User: I have a target, a RelE toxin from Bdellovibrionales, and an antibody Fv as the binder.
Target sequence: MNHVVWNQKVLKELRSFPEEVKDQLGFLIYRLQLGENVGMPQSRSMSSLGMGCHELRVKDKSGIFRVFYYLKIKDKVLIFHAFQKKTEKTSAKDLEQGKKNLKEMLNEKV
Starting binder, heavy chain (HC) then light chain (LC): VH: EVQLVESGGGLVQPGGSLRLSCAASGFTFDKRSAHWVRQAPGKGLEWVGWIKTEDPDTDYADSVKGRFTISADTSKNTAYLQMNSLRAEDTAVYYCARVEKNRLYWGQGTLVTVSS VL: DIQMTQSPSSLSASVGDRVTITCRASQDIEFNLAWYQQKPGKAPKLLIYSILSSFSGVPSRFSGSGSGTDFTLTISSLQPEDFATYYCQQLYKSSGTFGQGTKVEIK

A model of the two together, with the target as the first chain:
């Protein structure tokens, strides 16, 4: 199984999401932990965040939710940012926060 | 509709070999992971190993590394567990598990008994 | 390897009781834990992944909590169909170890 490494801010944010959203995200992360690839529509590559970066995609009546994750380390999945989209376009703040979080996690030798 | 069936269990002497099969039906024909979990009689669950069929990568529990090999034949939608150099402590019911859509499916299990 | 210790190893309770089962890891595993239910002669069933979710078809009376080294599965109002053995599994390392199990018996 893959080791899922959690950024602490991500866990706090995920806990605040609606129950149905958490259930969907939890199962997607569980599939990643079991070594499955997750593709469209539930996941897509995020070249704007760098090579090996992806986003999980969940939508329900309460809104649109995203989780950024990284796959370039053997047997690891780094979960480095989570947020609810407030506009159709992902904000520069979320992209920048994601990049910062990932850099910190990689420097900690996860 | 969706079904996993383990087969190939039986009685074998210590040092012997056995090959288990996990045949899937009703699953989407694609490249998905498969896991092997075993349970010794009256004991708890033990994860044995996994395979990712599209980009074949495997990992194993320390207790079976070097003795067990997981493989898959995607054309038959079947995963295999090759068990070599069997020991008495390998006696267990062996389950396979795979994900389809949003559920984790398990087979019924197949018993392997290692004794002289 | 990370050792997972469940407590109690068995318990008896009445229908309607609140039941708690604990799982302790030999090292910090953050939130990397799953809970399973197994009935006699059946394969295990995944109940809860981490603290995030109970899966489709899992009754709301089941909940998980904890982090680090100490985790709890709670059944808020025990039902006759909850007679089973419950396992935790650490997902922190690639070779995820299980706890030894907790057998829940209905009086």
């Amino acid at each position: 199984m893959n080791h899922v490494v959690w950024n602490q801010k991500v866990l706090k944010e995920l806990r605040s999401f609606p129950e149905e959203v958490k259930d969907q995200l939890g199962f997607l992360i569980y599939r990643l932990q079991l070594g499955e690839n997750v593709g469209m529509p539930q996941s897509r590559s995020m070249s704007s965040l760098g090579m090996g970066c992806h986003e999980l995609r969940v939508k329900d009546k309460s809104g649109i939710f995203r989780v950024f994750y990284y796959l370039k380390i053997k047997d690891k999945v780094l979960i480095f940012h989570a947020f609810q989209k407030k506009t159709e376009k992902t904000s520069a703040k979320d992209l920048e926060q994601g990049k910062k979080n990932l850099k910190e996690m990689l420097n900690e030798k996860v | 509709e969706v079904q996993l069936v383990e087969s190939g269990g039986g009685l074998v002497q210590p040092g012997g070999s056995l090959r288990l099969s996990c045949a899937a039906s009703g699953f989407t024909f694609d490249k998905r992971s498969a896991h092997w979990v075993r349970q010794a009689p009256g004991k708890g669950l033990e994860w044995v190993g996994w395979i990712k069929t599209e980009d074949p990568d495997t990992d194993y529990a320390d207790s079976v590394k070097g003795r067990f090999t997981i493989s898959a034949d995607t054309s038959k939608n079947t995963a295999y567990l090759q068990m070599n150099s069997l020991r008495a402590e390998d006696t267990a019911v062996y389950y396979c598990a795979r994900v389809e859509k949003n559920r984790l499916y398990w087979g019924q299990g197949t018993l392997v008994t290692v004794s002289s | 390897d990370i050792q997972m210790t469940q407590s109690p190893s068995s318990l008896s309770a009445s229908v309607g009781d609140r039941v708690t089962i604990t799982c302790r890891a030999s090292q910090d595993i953050e939130f990397n834990l799953a809970w399973y239910q197994q009935k006699p002669g059946k394969a295990p069933k995944l109940l809860i992944y981490s603290i995030l979710s109970s899966f489709s078809g899992v009754p709301s009376r089941f909940s998980g909590s904890g982090s680090g080294t100490d985790f709890t599965l709670t059944i808020s109002s025990l039902q006759p169909e909850d007679f089973a053995t419950y396992y935790c599994q650490q997902l922190y390392k690639s070779s995820g170890t299980f706890g030894q199990g907790t057998k829940v018996e209905i009086k």
Where does the binder sit?

Advisor: On a patch built from the target's first residues (M1, H3, V4), W6, and helices carrying L11, R15, F27, Y30, R31 and L34, with E36 at the edge. It is greasy in the middle and dotted with charge. Binder residues below carry HC or LC, numbered sequentially along each chain; unprefixed residues are the target's. Structures and outcomes alike are computed, not measured, so real binding remains unknown.

User: HC N102 packs on F27, LC L52 on W6 and L14, and LC L91 on M1 and Q33, with a backbone H-bond to Q33. True or false: the HC N102S, LC L52Q, LC L91I variant is predicted to bind less tightly than the starting design?

Advisor: True, and by a large margin. The model finds no reliable placement for this variant, so there are no new contacts to read. Putting polar glutamine where leucine packs may contribute, but three edits change together and none can be singled out. The starting design remains the best design so far.

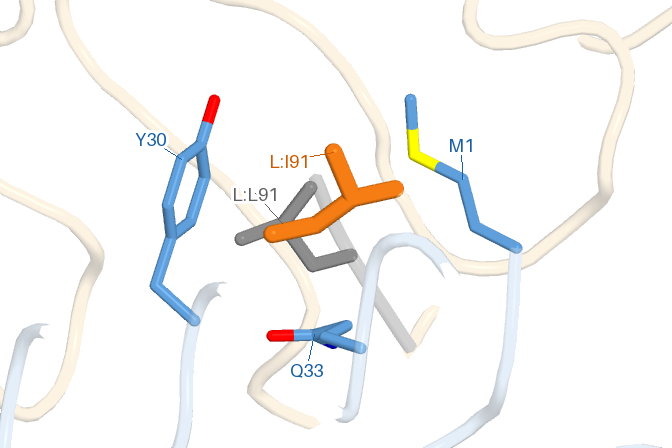
LC L91I beside M1, Y30 and Q33, with the old side chain in gray, the new one in orange and the target in blue. Here and below, any dashes link polar atoms that lie close in one sampled model; the text follows the consensus of the predictions, so the two can differ.

User: Next, HC K101Y, LC I51Y and LC Y92N. HC K101 only grazes F27 and R31, LC I51 packs on R15, and LC Y92 packs on H3. What happens to predicted binding?

Advisor: It stays about where it was. LC Y51 packs on W6 and I29, and H-bonds to the backbone of G26 and Y30, while its own backbone H-bonds to R15. LC N92 still packs on H3 and adds an H-bond to it; HC Y101 still only grazes the target. LC L52 loses its packing on W6, which may offset some of the gain. The edits are not carried forward.

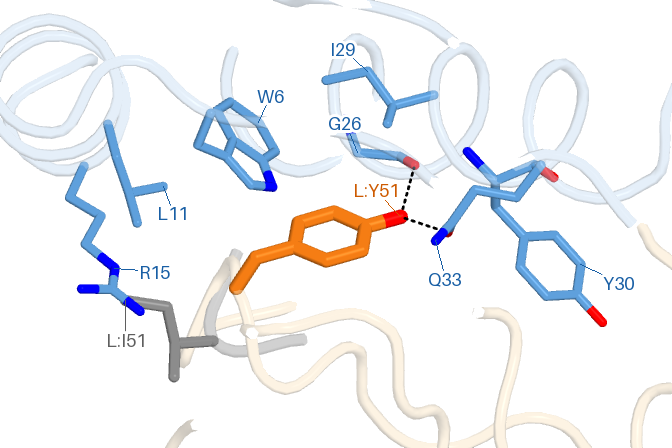
LC I51Y near W6, L11, R15, G26, I29, Y30 and Q33.

User: Does combining LC L52V, LC F55T and LC S94I improve predicted binding? LC L52 packs on W6 and L14, LC F55 packs on F27, and LC S94 shares a backbone H-bond with M1.

Advisor: No, it's roughly neutral. LC V52 packs on K22 instead, and LC T55 barely reaches F27. LC I94 keeps the backbone bond and packs on D75. LC L46 and HC W50 pick up packing on F27 and L34, which may make up for what is lost. The starting design stays the best so far.

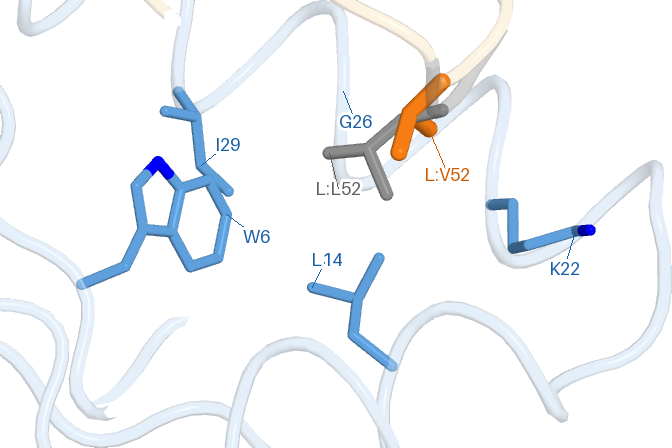
LC L52V near W6, L14, K22, G26 and I29.

User: Tell me whether HC K31T with HC V99A affects how the binder is predicted to bind. HC K31 has no steady contact, while HC V99 packs on F27, R31 and E36.

Advisor: It seems to: predicted binding improves. HC T31 still has no steady contact, and HC A99 packs only on R31. Nearby, HC R32 loses its salt bridge with E36, while HC S33 swaps an H-bond to the backbone of L34 for one to E36. The smaller alanine may ease crowding, though the contacts don't prove it, and the two edits aren't separated. Both are carried forward.

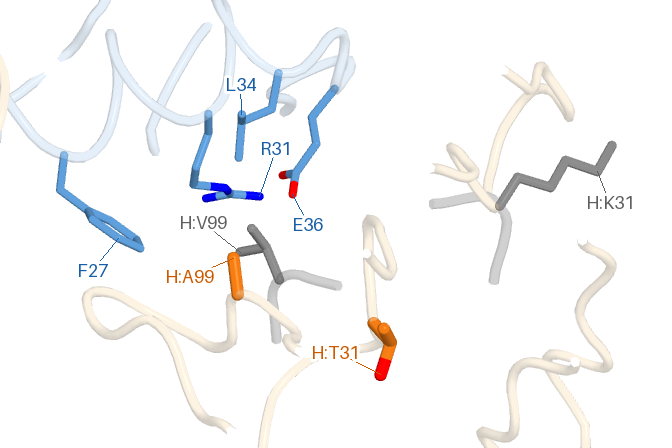
HC V99A and HC K31T near F27, R31, L34 and E36.

User: Would you expect HC K52N plus LC F31Y to loosen the predicted hold? HC K52 packs on G35, and LC F31 on W6 and L11.

Advisor: No, the hold is essentially unchanged. HC N52 H-bonds to the backbone of G35. LC Y31 keeps the packing on W6 and L11 and adds an H-bond to Q8. Tyrosine is close to phenylalanine in shape, so a small effect is plausible. The best design so far stands.

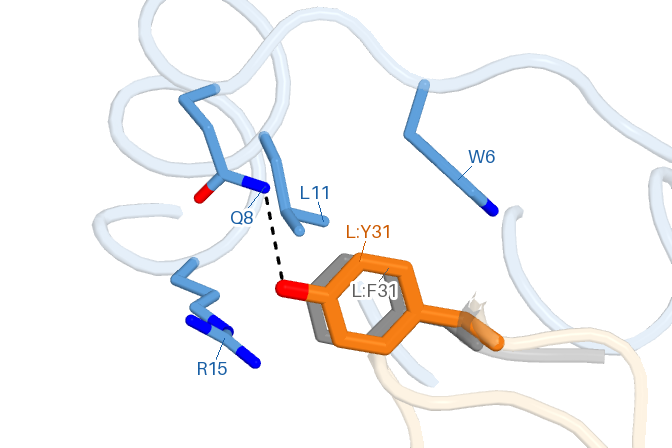
LC F31Y near W6, Q8, L11 and R15.

User: True or false: the LC I51E, LC S53N variant is predicted to bind less tightly than the best design so far? LC I51 packs on R15, and LC S53 brushes K22 and D23.

Advisor: True, it is predicted to bind less tightly. LC E51 forms a salt bridge with R15, and LC N53 has no steady contact. The new charge pairing doesn't rescue the variant; perhaps a charged side chain is costly beside so many greasy residues. Neither edit is kept.

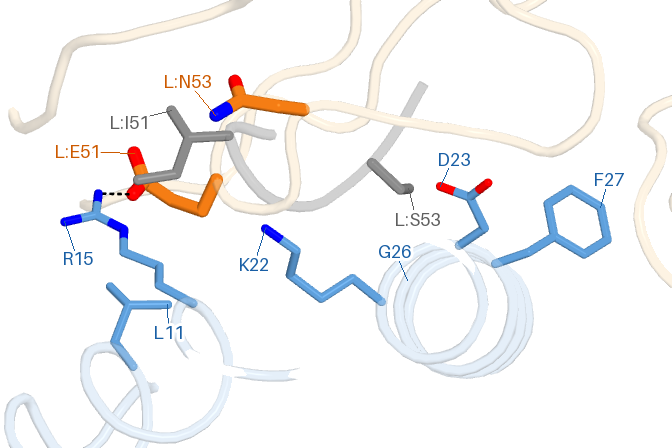
LC I51E and LC S53N near L11, R15, K22, D23, G26 and F27.

User: Suppose I introduce HC A99Y and LC Y49F. HC A99 packs on R31; LC Y49 packs on G26, I29, Y30 and Q33, and H-bonds to Q33. What happens to predicted binding?

Advisor: It drops sharply, and the model gives no trustworthy placement for either new residue. A bulky tyrosine at HC 99 may not fit where alanine does, but LC Y49F also removes a hydroxyl, so the blame can't be assigned. HC A99 and LC Y49 stay.

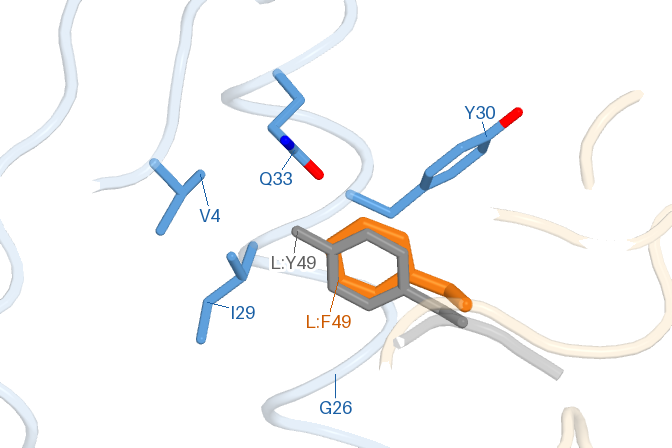
LC Y49F near V4, G26, I29, Y30 and Q33.

User: Does HC N102Y with LC F31L improve predicted binding? HC N102 barely meets F27, and LC F31 packs on W6 and L11.

Advisor: Yes. HC Y102 packs on Q24, F27 and L28, while LC L31 keeps W6 but drops L11. HC L104 and LC L46 also pack on F27, and HC K101 gains a backbone H-bond to R31. The likeliest reason is the large aromatic ring covering greasy surface, though the edits come as a pair. Both are carried forward.

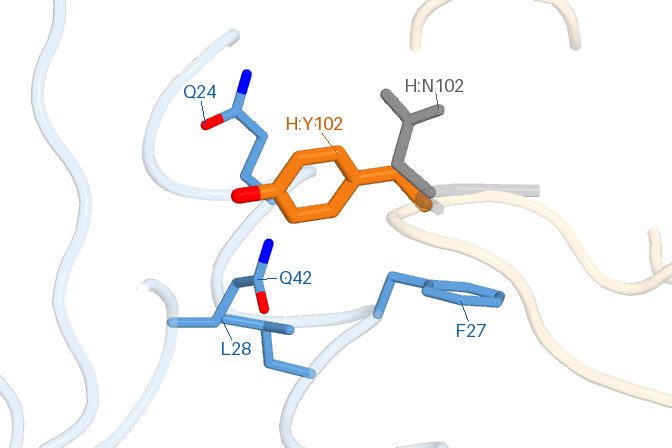
HC N102Y near Q24, F27, L28 and Q42.

User: Tell me whether LC A34G and LC I51S affect the predicted binding. LC A34 grazes Y30, and LC I51 packs on L11.

Advisor: They seem to: predicted binding weakens. LC G34 has no steady contact, and LC S51 H-bonds to R15 rather than packing on L11. HC L104 also loses F27. Small, polar serine probably covers the greasy surface less well than isoleucine. The best design so far is unchanged.

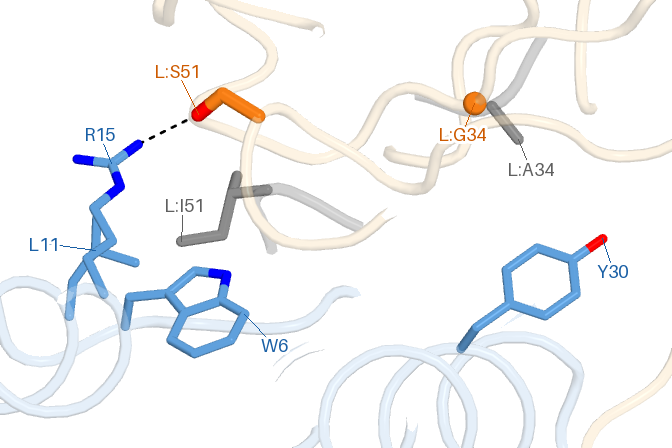
LC I51S and LC A34G near W6, L11, R15 and Y30.

User: Would you expect LC N32M plus LC S94A to loosen the predicted hold? LC N32 H-bonds to Q33 and to the backbone of V4, while LC S94 barely meets M1.

Advisor: Yes, it loosens. LC M32 packs on V4 and W6, and LC A94 still barely meets M1. Methionine's side chain can't replace the asparagine's H-bonds, which is a likely reason. Neither edit is kept.

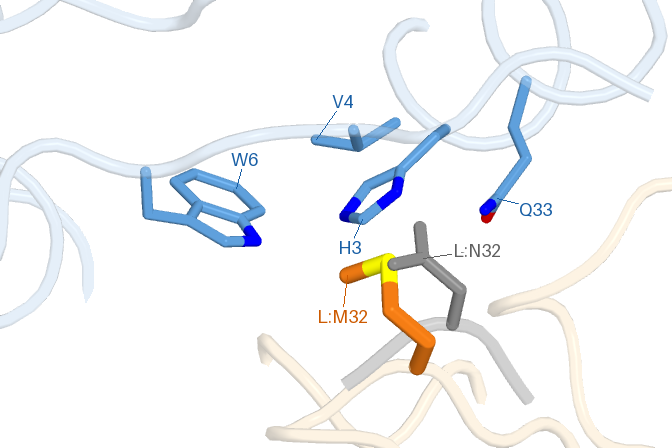
LC N32M near H3, V4, W6 and Q33.

User: True or false: the HC L104Y, LC Y92E variant is predicted to bind less tightly than the best design so far? HC L104 packs on F27 and Y30, and LC Y92 on H3.

Advisor: True, and much less tightly. Yet HC Y104 packs on F27, Y30 and L34, and LC E92 packs on H3 and H-bonds to it. HC A99 does lose F27, but the contacts don't account for so large a drop. Both edits are left out.

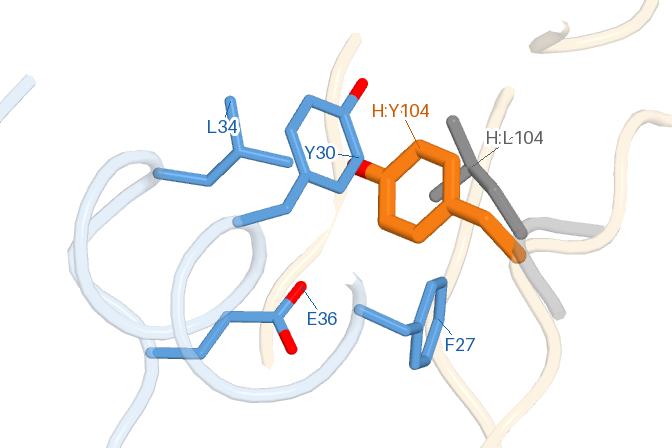
HC L104Y near F27, Y30, L34 and E36.

User: Now HC S33A and HC Y102R. HC S33 packs on and H-bonds to E36; HC Y102 packs on Q24, F27 and L28. What happens to predicted binding?

Advisor: It decreases. HC A33 still packs on E36, while HC R102 forms a salt bridge with E20 and gives up the tyrosine's packing. HC L104 and LC L46 lose F27 too. Trading aromatic packing for a charge pair is a plausible cause, with the caveat that HC S33A changes as well. HC S33 and HC Y102 stay.

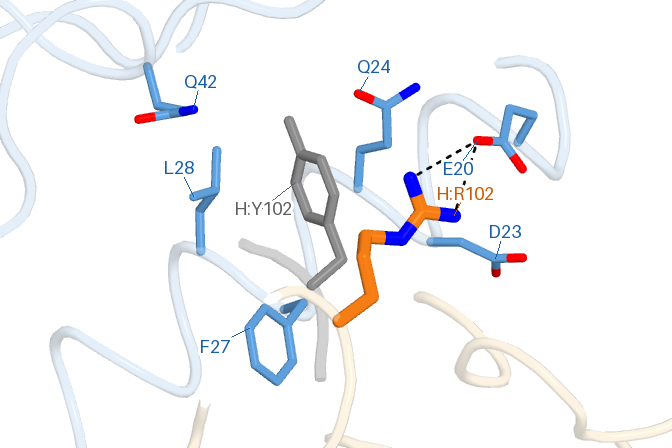
HC Y102R near E20, D23, Q24, F27, L28 and Q42.

User: Does HC W50L with HC Y102T and LC L91I improve predicted binding? HC W50 brushes L34 and G35, HC Y102 packs on Q24, F27 and L28, and LC L91 packs on M1, Y30 and Q33.

Advisor: No, it makes it much worse. HC L50 packs on M1, but HC T102 barely reaches F27. LC I91 keeps M1 and Q33, with a backbone H-bond to Q33, but drops Y30. Losing the big ring at HC 102 may matter, but three edits are mixed here. None is kept.

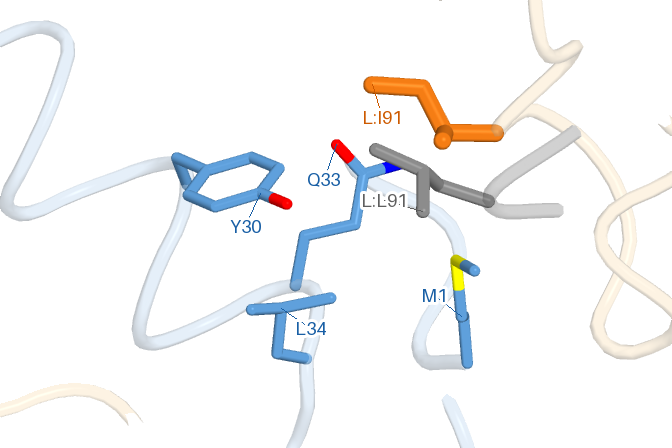
LC L91I near M1, Y30, Q33 and L34.

User: Tell me whether LC L52I and LC S94V affect the predicted binding. LC L52 lightly touches W6, L14, K22, G26 and I29, and LC S94 barely meets M1.

Advisor: They don't appear to. LC I52 still grazes L14, K22 and G26, and LC V94 still barely meets M1. Leucine and isoleucine are alike in size and greasiness, which fits. The best design so far stands.

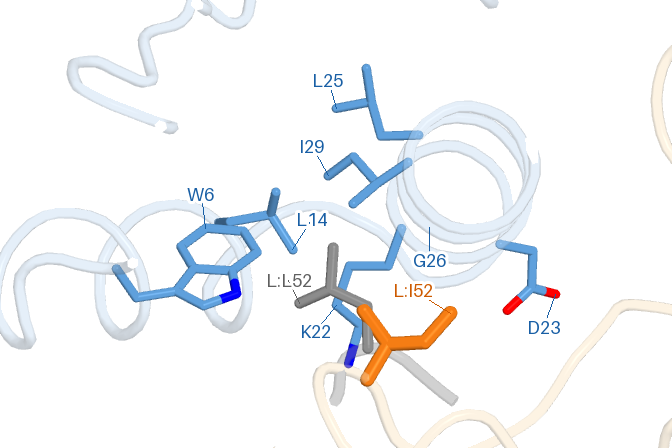
LC L52I near W6, L14, K22, D23, L25, G26 and I29.

User: Would you expect HC S33A, HC E100D and LC Y49S to loosen the predicted hold? HC S33 packs on and H-bonds to E36, HC E100 has no steady contact, and LC Y49 packs on G26 and Y30.

Advisor: No, it tightens it. HC A33 packs on G35, HC D100 grazes R31, and LC S49 barely meets Q33. Elsewhere, HC H35 packs on M1 and LC S94 regains its backbone H-bond with M1. The edited residues lose more contact than they gain, so the contacts don't really explain the improvement, and no single edit earns the credit. All three are carried forward.

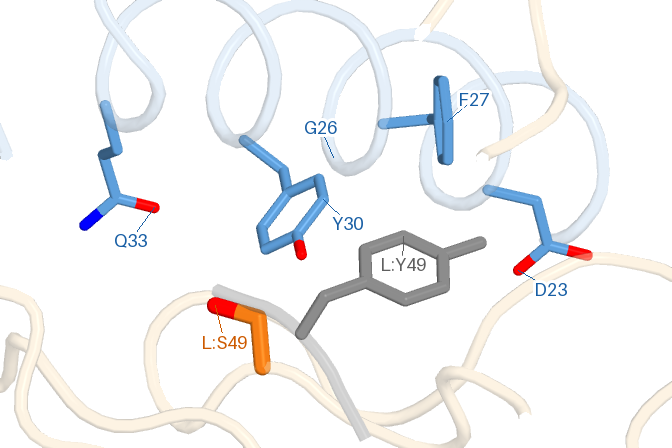
LC Y49S near D23, G26, F27, Y30 and Q33.

User: So which design ends up best?

Advisor: This last one, predicted to be far better than the start. It carries HC K31T, S33A, V99A, E100D and N102Y, with LC F31L and Y49S.
Final binder: VH: EVQLVESGGGLVQPGGSLRLSCAASGFTFDTRAAHWVRQAPGKGLEWVGWIKTEDPDTDYADSVKGRFTISADTSKNTAYLQMNSLRAEDTAVYYCARADKYRLYWGQGTLVTVSS VL: DIQMTQSPSSLSASVGDRVTITCRASQDIELNLAWYQQKPGKAPKLLISSILSSFSGVPSRFSGSGSGTDFTLTISSLQPEDFATYYCQQLYKSSGTFGQGTKVEIK

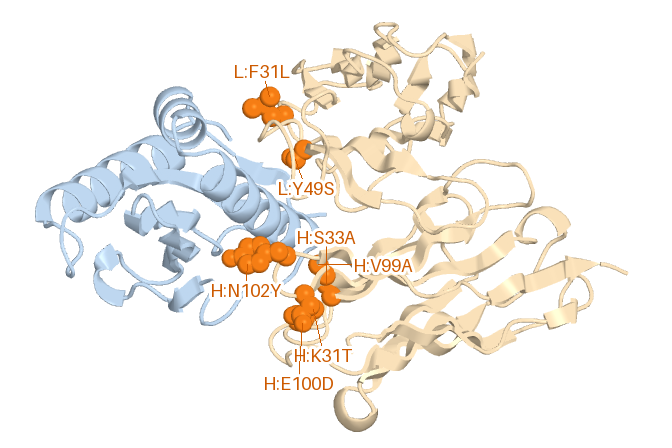
The whole final complex, target in pale blue and binder in pale orange, with the side chains that differ from the start as orange spheres.

User: What does this target want from a binder?

Advisor: The predictions favor greasy and aromatic packing around F27 and Y30, framed by a few well-placed H-bonds. At HC 102 they favor a large aromatic: tyrosine arrives with a gain, while serine, threonine and arginine all appear in losing variants. HC 99 seems to want something small, since alanine comes with a gain and tyrosine with a steep loss.

On the light chain, position 52 tolerates leucine, valine or isoleucine, and glutamine appears only in a failed trio. Position 51 accepts isoleucine or tyrosine, but glutamate and serine come with losses. LC N32 is worth keeping for its H-bonds to Q33 and the backbone of V4. LC L91 and HC L104 also look best left alone, though their replacements were never tested singly. LC Y49 appears dispensable, as serine there sits in the best design.

Avoid giving up packing for a lone salt bridge: neither the one to R15 nor the one to E20 comes with a gain. And don't simply count contacts, because some variants gain them without improving. Most edits here travel together, so these are leanings to test, not rules.